# Designing a minibinder against RusA, step by step

The target was the crossover junction endodeoxyribonuclease RusA from Corynebacterium.

Target sequence: MTAPTTTPLLDCFIPGVPATQGSKRHVGNGRLVEMDKKLPTWRETIRLICRTKYKGEPIDAPVFVSVTFYLDRPKRPKFDRPATPGDLDKYMRALGDGLTGVVLKDDARIVHWDARKEYAPDSHMTGAHVTVKNAA

Starting minibinder: NKEEEYRELFEDFVELAREAFKHFGEKKAVAMLFELLLNSFYKAMLKFFLERKEKEVVKRLSEAMGLSEDKVKKILKEFKEFLQ

The predicted pose of the binder on its target:
């Protein structure tokens, strides 16, 4: 299978503080709540940026999604890259939900992820660089 | 060139304001724009234009937000305080 087309369907930077989705805490009576309190703001930021950068109908076809999450660097990091709390797949889940209904009909259309966590070069430059390409 | 780079960011910000006000109420849209200003490249850009081209900023955001220029000036006063 050859590489996707050279022109992405979306290529943008989403500024903000990336948040995770799917890390839940029991609050009693069988109820679960999201542990990451920044998640609602982050998802709405994804949607706002994507609505601005992508004007078509949500894509109803297989896609590849590539993302780099730029995370805030602690003063004394244990590693050169953010192998820290905040699982990569949970950042991906928040992004997939944010793309749904705006760029994608359904995040089930994502047949390939190329995802990584990196430290932002500057604490004010956190966010996510996202590309979406047709898989066919 | 910093001015050319900031012009592109300004155009982006105007469109983000338009989309935010189109899809959300004023209170939530303003809050979302505050969150975007936490990113230093929008913050530096808006500071640059407010210091040098405030009339243009007010006019462009008034059109984008669908608000009077007086209302936009009040919102921008809050942003200026935050940008310091």
């Amino acid at each position: 299978m050859t590489a996707p087309t050279t022109t992405p369907l979306l290529d943008c930077f989403i500024p903000g503080v990336p948040a995770t989705q799917g890390s839940k805490r029991h609050v009693g009576n069988g109820r679960l709540v999201e542990m990451d309190k920044k998640l609602p703001t982050w998802r709405e930021t994804i949607r706002l940026i994507c609505r601005t950068k992508y004007k078509g109908e949500p894509i109803d076809a297989p896609v590849f999604v590539s993302v780099t999450f730029y995370l805030d660097r602690p003063k004394r990091p244990k590693f050169d890259r953010p192998a820290t709390p905040g699982d990569l797949d949970k950042y991906m889940r928040a992004l997939g939900d944010g793309l749904t209904g705006v760029v994608l009909k359904d995040d089930a259309r994502i047949v390939h992820w190329d995802a990584r966590k990196e430290y932002a070069p500057d604490s004010h430059m956190t966010g996510a660089h996202v590309t979406v390409k047709n898989a066919a | 060139n910093k001015e050319e780079e900031y012009r592109e960011l300004f155009e982006d910000f105007v469109e983000l304001a338009r989309e935010a006000f189109k899809h959300f109420g004023e209170k939530k849209a303003v809050a979302m724009l505050f969150e975007l200003l936490l990113n230093s490249f929008y913050k530096a850009m808006l500071k640059f234009f407010l210091e040098r081209k405030e009339k243009e900023v007010v006019k462009r955001l008034s059109e984008a937000m669908g608000l009077s220029e007086d209302k936009v000036k009040k919102i921008l006063k809050e942003f200026k305080e935050f940008l310091q």

All structures and outcomes here are computed predictions, with no experiment behind them.

## Step 1: Positions 16 and 32

The first step changed the binder's leucine 16 to isoleucine and methionine 32 to leucine. Leu16, in helix 1, lay against the target's Leu48, Ile49 and Thr52, while Met32, in helix 2, touched its Glu44 and Leu48.

The modelled interface improved, and the pair entered the baseline, the best design so far. Ile16 kept the same partners, Leu32 held only Leu48, and the binder's Phe41 lost touch with the target's Phe13 and Pro15. Branched hydrophobic side chains may have fitted this greasy patch more snugly, though the step could not separate the two changes.

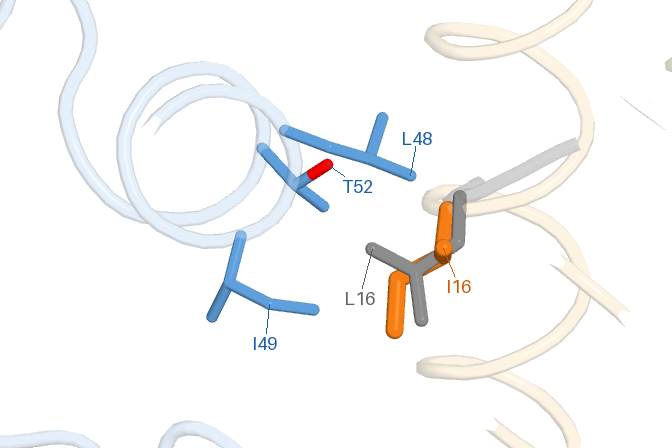
Leucine 16 to isoleucine, with the old side chain in gray, the new one in orange and the target's Leu48, Ile49 and Thr52 in blue. In every panel, a dashed line is a polar contact in that particular model; only those that persist from model to model count as bonds in the text.

## Step 2: Position 19

In helix 1, glutamate 19 was changed to arginine. The glutamate had rested on the target's Thr52 and formed a salt bridge with its Lys55.

The modelled interface deteriorated sharply, and Glu19 stayed. The variant had no reliable placement on the target. Reversing the charge probably turned attraction into repulsion near the target's Lys55 and Arg51.

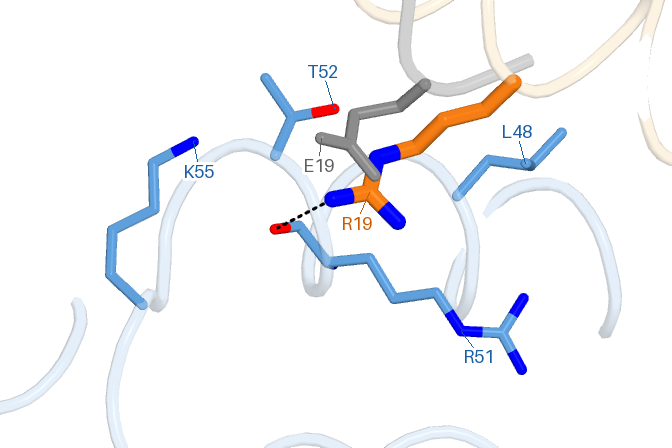
Glutamate 19 to arginine, near the target's Leu48, Arg51, Thr52 and Lys55.

## Step 3: Positions 38 and 40

This step changed leucine 38 to isoleucine in helix 2 and serine 40 to glutamine in helix 3. Both original residues used their backbones to hydrogen-bond with the target's His124.

The modelled interface held level, so neither change was kept. Ile38 only grazed the target's Ser123 and His124, while Gln40 preserved the bond between backbones, which need not depend on the side chain.

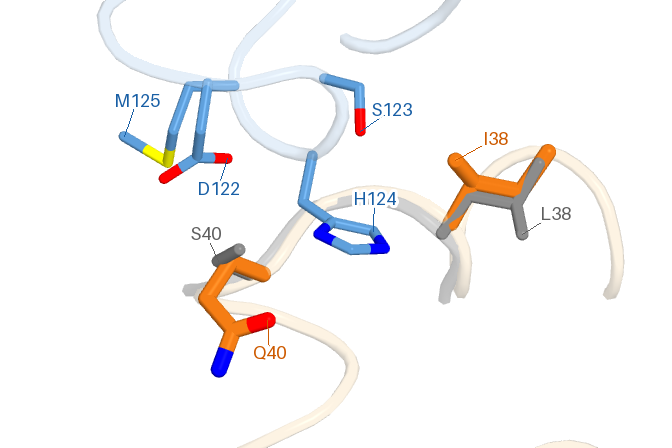
Serine 40 to glutamine and leucine 38 to isoleucine, beside the target's Asp122, Ser123, His124 and Met125.

## Step 4: Position 15

Next came glutamate 15 to histidine, at a helix 1 position that only brushed the target's Thr52.

A steep deterioration of the modelled interface followed, and the change was dropped. No dependable complex was predicted. The glutamate's faint contact did not explain so large an effect, though a bulky ring may have been awkward here.

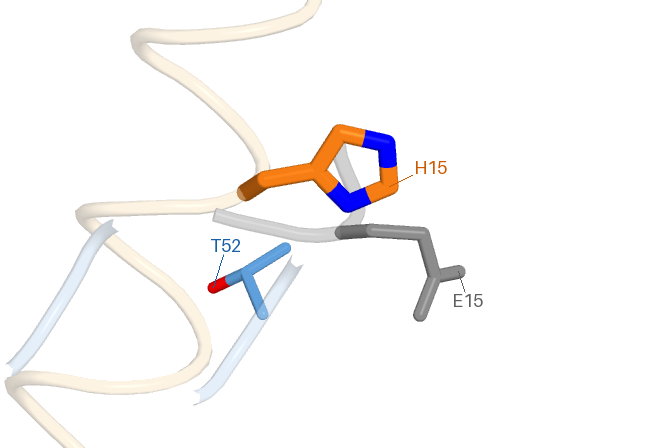
Glutamate 15 to histidine, next to the target's Thr52.

## Step 5: Position 24

In the loop after helix 1, phenylalanine 24 was changed to tyrosine. Its ring had leaned on the target's Glu44.

The modelled interface improved, and Tyr24 joined the baseline. It kept the packing and added a hydrogen bond to Glu44. Tyrosine differs from phenylalanine only by a hydroxyl, a good donor for a carboxylate, so that bond was the likely source of the gain.

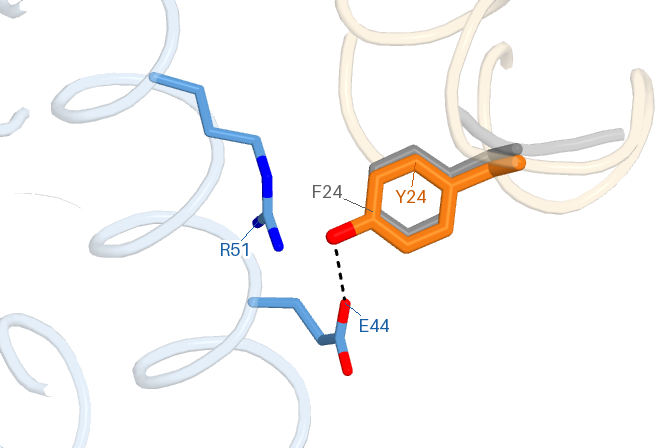
Phenylalanine 24 to tyrosine, with the target's Glu44 and Arg51.

## Step 6: Position 38

Here the change was leucine 38 to arginine. In the current baseline's model, the leucine made only glancing contact with the target's His124.

This improved the modelled interface and was carried forward. Arg38 hydrogen-bonded to His124 through its own backbone. Leucine had made that bond in an earlier model, so it did not require arginine; a long polar side chain may simply have suited this edge of the interface.

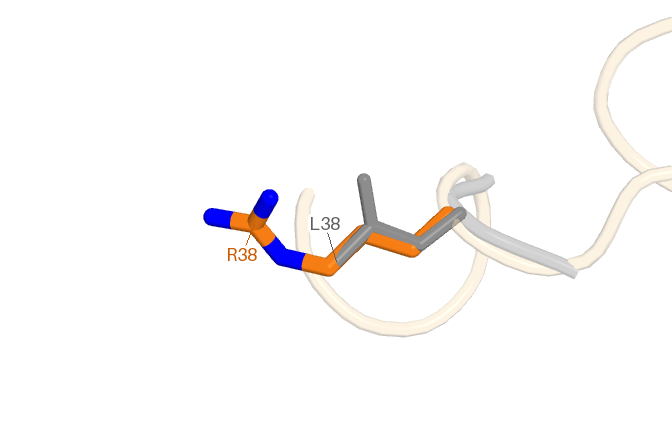
Leucine 38 to arginine, with no target residue near enough to be drawn.

## Step 7: Positions 71 and 73

Two changes were made in helix 5, lysine 71 to glutamate and lysine 73 to arginine. Neither lysine had a lasting contact with the target.

The modelled interface was essentially unchanged, and both lysines stayed. The replacements also made no stable contact, which was presumably why even a charge reversal mattered little.

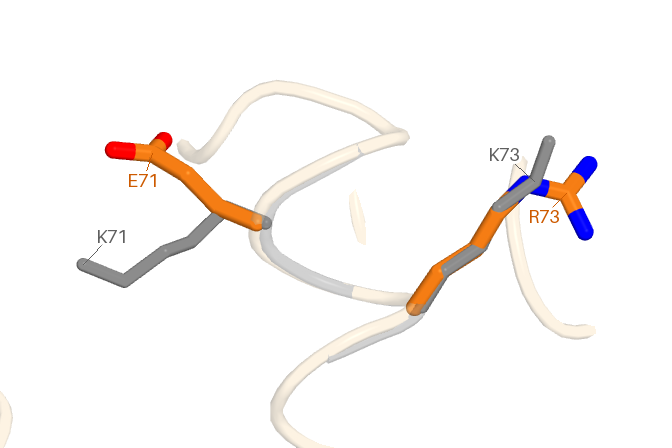
Lysine 71 to glutamate and lysine 73 to arginine, with no target residue in drawing range.

## Step 8: Position 49

The binder's phenylalanine 49 was changed to tyrosine. This helix 3 residue had no consistent partner on the target.

Little happened to the modelled interface, and the baseline stood. Tyr49 found no partner either. The swap that had helped at position 24 apparently offered nothing without a target group to accept a hydrogen bond.

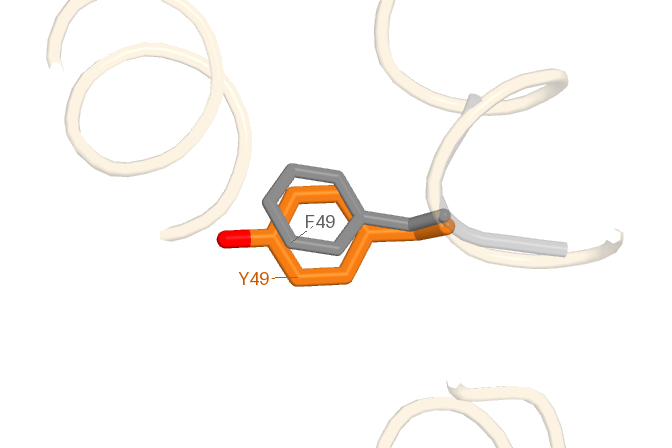
Phenylalanine 49 to tyrosine, with no target residue close enough to show.

## Step 9: Positions 12, 15, 20 and 42

Four changes came together: aspartate 12 to leucine, glutamate 15 to leucine, alanine 20 to valine and tyrosine 42 to glutamine. Asp12 had formed a salt bridge with the target's Lys53, and Ala20 had sat against its Leu48. Glu15 and Tyr42 had lightly touched its Thr52 and Pro15, respectively.

The modelled interface deteriorated badly, and all four were discarded. The binder could not be placed with confidence. Losing acidic groups beside a basic surface, or crowding Leu48 with valine, could have been responsible, but no single cause was isolated.

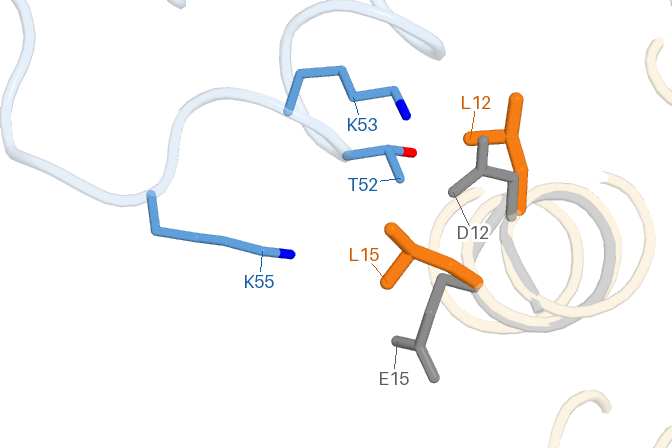
Aspartate 12 to leucine and glutamate 15 to leucine, with the variant laid onto the earlier pose beside the target's Thr52, Lys53 and Lys55.

## Step 10: Position 32

This step changed leucine 32 to tryptophan. In the baseline's model, the leucine nestled against the target's Glu44 and Leu48.

The result was a large deterioration of the modelled interface, so Leu32 remained. Trp32 touched the target's Thr45 and Leu48 and hydrogen-bonded to Thr45, but the Glu44 contact vanished, as did that of the binder's Glu35 with the target's Thr41. The large ring probably disturbed the fit of helix 2 more than a new bond could repay.

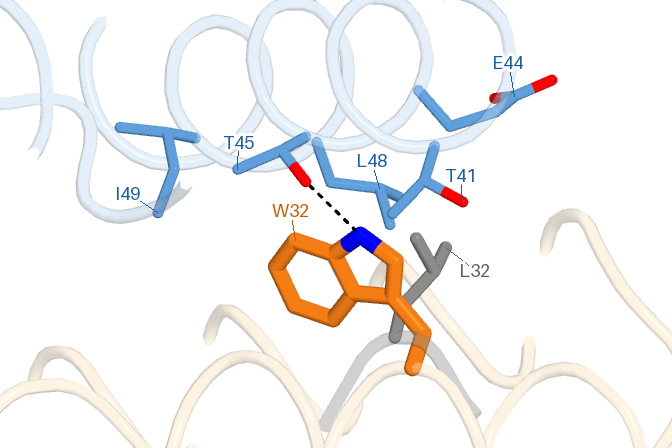
Leucine 32 to tryptophan, among the target's Thr41, Glu44, Thr45, Leu48 and Ile49.

## Step 11: Position 16

Changing isoleucine 16 to leucine restored the starting residue. The isoleucine had been in contact with the target's Leu48, Ile49 and Thr52.

The modelled interface deteriorated, and Ile16 was retained. Leu16 still reached Ile49 and Thr52 but now missed Leu48. Since the two residues are isomers, shape was the likely difference, which suggested that isoleucine had contributed to the gain in step 1.

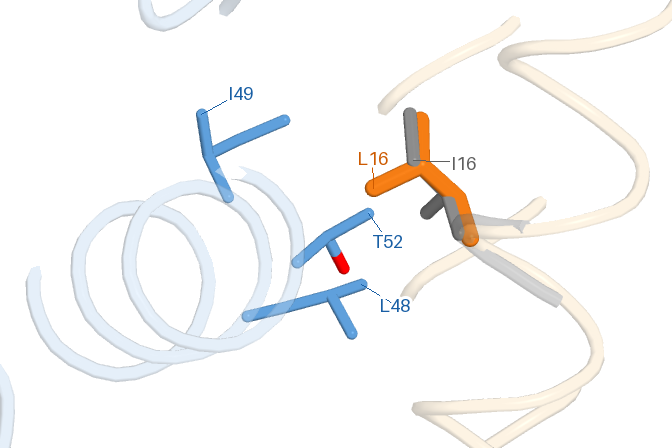
Isoleucine 16 to leucine, facing the target's Leu48, Ile49 and Thr52.

## Step 12: Position 38

Arginine 38, whose backbone bonded to the target's His124, was the site of the next change: arginine 38 to glutamine.

The modelled interface stayed much the same, and the baseline kept arginine. Gln38 made the same backbone bond. Positive charge therefore seemed unnecessary, with either polar residue serving about equally well.

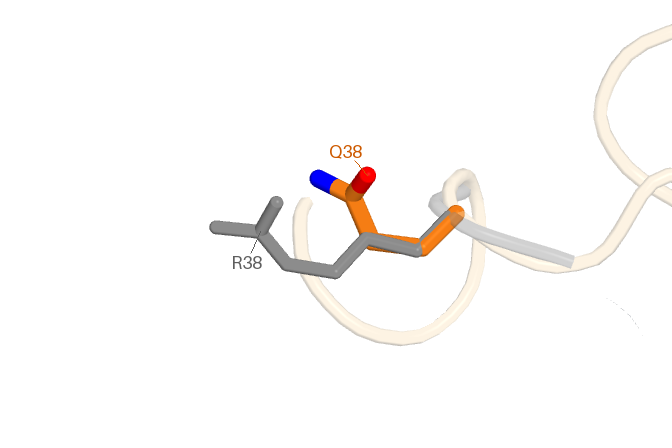
Arginine 38 to glutamine, with no target residue near enough to appear.

## Step 13: Positions 36, 41, 70 and 82

This step combined leucine 36 to valine, phenylalanine 41 to serine, aspartate 70 to glutamate and phenylalanine 82 to lysine. Leu36, in helix 2, had touched the target's Pro15, and Phe41, in helix 3, its Met125. The other two sat in helix 5 without persistent target contacts.

The modelled interface improved, and all four passed into the baseline. Val36 stayed on Pro15, Ser41 only skimmed Met125, and the helix 5 residues remained out of contact. The binder's Glu19 gained packing against the target's Arg51. Smaller side chains may have let the binder settle differently, but no one change could be credited.

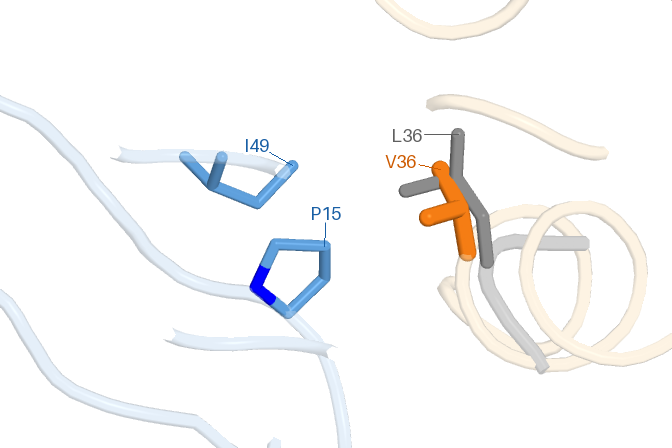
Leucine 36 to valine, near the target's Pro15 and Ile49.

## Step 14: Positions 16, 24, 38 and 42

The changes were isoleucine 16 to glutamate, tyrosine 24 to phenylalanine, arginine 38 to lysine and tyrosine 42 to phenylalanine. Ile16 had covered the target's Leu48, Ile49 and Thr52. Tyr24 had bonded to its Glu44, the Arg38 backbone had bonded to its His124, and Tyr42 had rested on its Pro15.

The modelled interface deteriorated severely, and the set was rejected. No trustworthy pose emerged. A charge on the hydrophobic patch was a plausible cause, as was losing the Tyr24 hydroxyl, although the four effects could not be untangled.

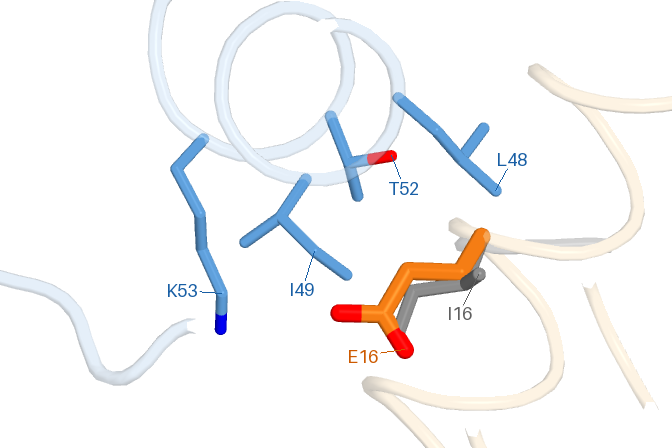
Isoleucine 16 to glutamate, with the variant laid onto the earlier pose by the target's Leu48, Ile49, Thr52 and Lys53.

## Step 15: Position 12

In helix 1, aspartate 12 was changed to glutamate. The aspartate had been paired with the target's Lys53 in a salt bridge.

There was no real shift in the modelled interface, and Asp12 stayed. Glu12 formed the same bridge, the flexible lysine presumably accommodating the extra length.

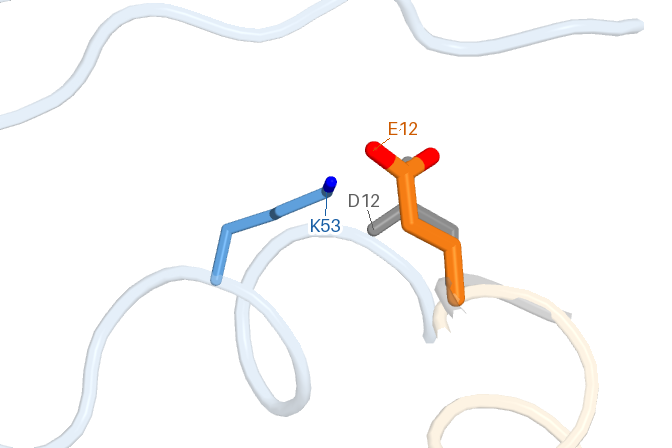
Aspartate 12 to glutamate, opposite the target's Lys53.

## Step 16: Position 40

This step tried serine 40 to alanine, where the binder's backbone hydrogen-bonded to the backbone of the target's His124.

The modelled interface held steady, and the change was not adopted. Ala40 kept the bond, as glutamine had in step 3, so the serine hydroxyl appeared dispensable.

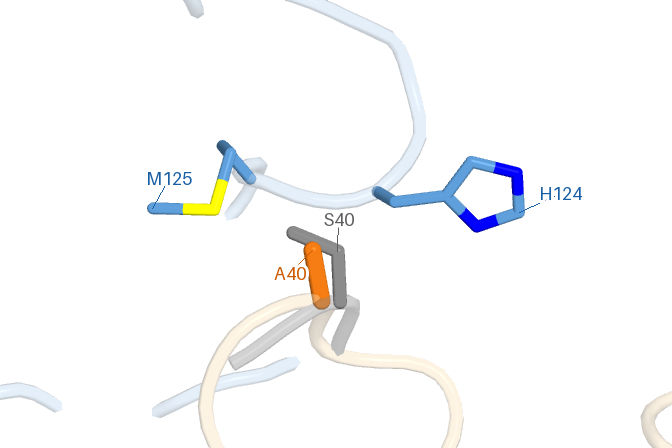
Serine 40 to alanine, alongside the target's His124 and Met125.

## Step 17: Positions 15, 23, 28 and 41

This variant carried glutamate 15 to asparagine, histidine 23 to tyrosine, lysine 28 to tyrosine and serine 41 to aspartate. His23, in helix 1, had lain against the target's Arg51. Glu15, Lys28 and Ser41 had made only marginal contact with its Thr52, Glu44 and Met125, respectively.

The modelled interface deteriorated heavily, leaving the baseline as it was. The binder shifted position: Tyr28 now met the target's His124, while Asn15, Tyr23 and Asp41 had no stable contacts. The changes may have weakened the original arrangement or favored a competing one, with no individual culprit identifiable.

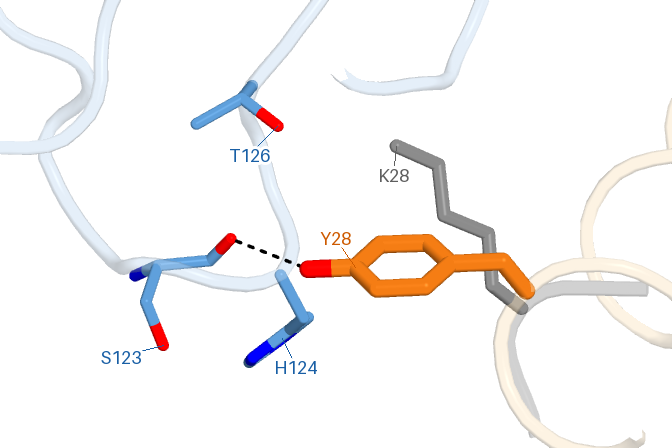
Lysine 28 to tyrosine, with the old binder laid onto the new pose near the target's Ser123, His124 and Thr126.

## Step 18: Positions 12 and 16

Here aspartate 12 to glutamate was paired with isoleucine 16 to asparagine. Asp12 had bridged to the target's Lys53, and Ile16 had packed against its Leu48, Ile49 and Thr52.

The modelled interface deteriorated, and neither change survived. Glu12 kept the salt bridge, but Asn16 traded the hydrophobic packing for a hydrogen bond to Thr52, and the binder's Leu32 lost the target's Leu48. Because Glu12 alone had been neutral, asparagine was the likely cause, a polar group being poor cover for a greasy surface.

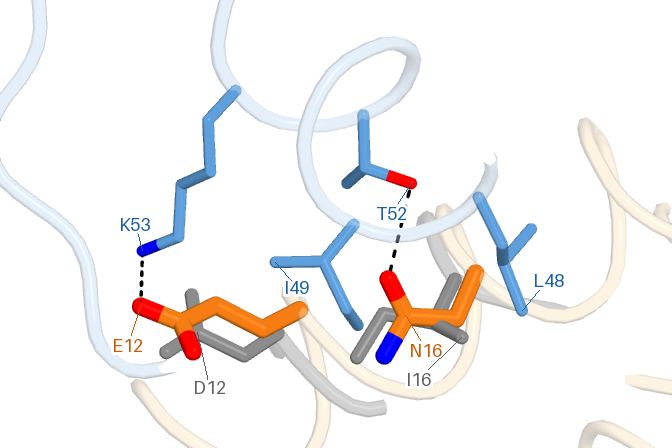
Isoleucine 16 to asparagine and aspartate 12 to glutamate, with the target's Leu48, Ile49, Thr52 and Lys53.

## Step 19: Position 15

The change here was glutamate 15 to serine, replacing a residue that just reached the target's Thr52.

The modelled interface was about as good as before, and Glu15 remained. Ser15 made the same slight contact. Negative charge thus seemed inessential here, so the trouble with histidine in step 4 more likely came from its size or shape.

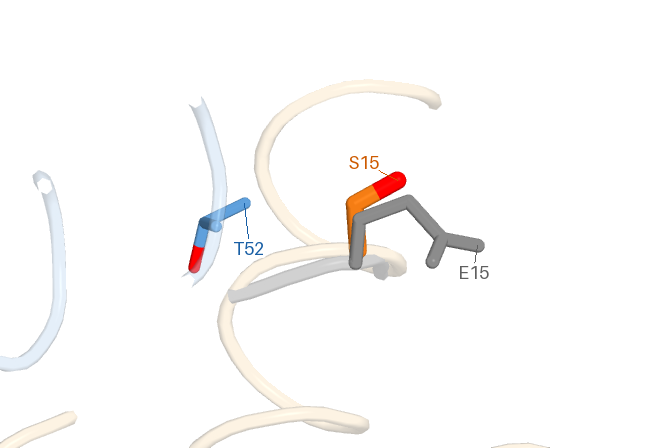
Glutamate 15 to serine, by the target's Thr52.

## What this target wants from a binder

The best design was the baseline from step 13, whose modelled interface was confidently predicted and much improved over the start. It carried Ile16, Tyr24, Leu32, Val36, Arg38, Ser41, Glu70 and Lys82.

Final sequence: NKEEEYRELFEDFVEIAREAFKHYGEKKAVALLFEVLRNSSYKAMLKFFLERKEKEVVKRLSEAMGLSEEKVKKILKEFKEKLQ

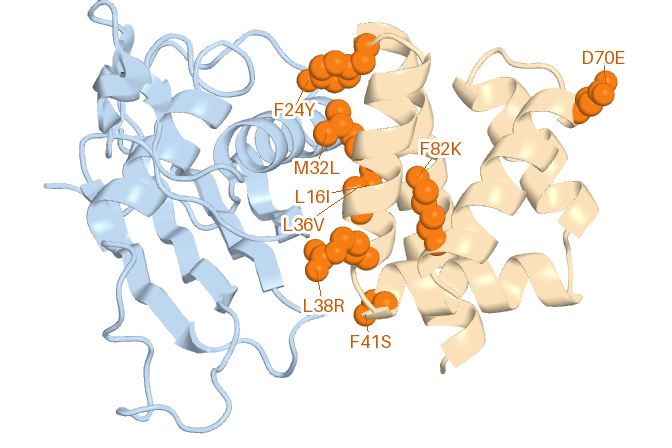
The whole final complex, with the target in pale blue, the binder in pale orange and the side chains that differ from the start as orange spheres.

The predictions favored compact hydrophobic cover for the target's helical patch of Leu48, Ile49 and Thr52, supplied by the binder's Ile16, Ala20 and Leu32. Isoleucine did better than leucine at 16. Around that patch they favored polar partners: aspartate or glutamate at 12 for the target's Lys53, glutamate at 19 for its Lys55, and tyrosine at 24 for its Glu44. The binder's His23 and Glu35 added packing on the target's Arg51 and Thr41.

At a second site, the binder's Val36, Asn39 and Tyr42 lay against the target's Pro15, while residues 38 to 40 held its His124 through hydrogen bonds involving backbone atoms. The models preferred a long polar side chain at 38 and tolerated serine, alanine or glutamine at 40.

The predictions argued against arginine at 19, tryptophan at 32, histidine at 15 and polar residues at 16. A new hydrogen bond went with a better modelled interface when the existing packing survived, and with a worse one when that packing was given up.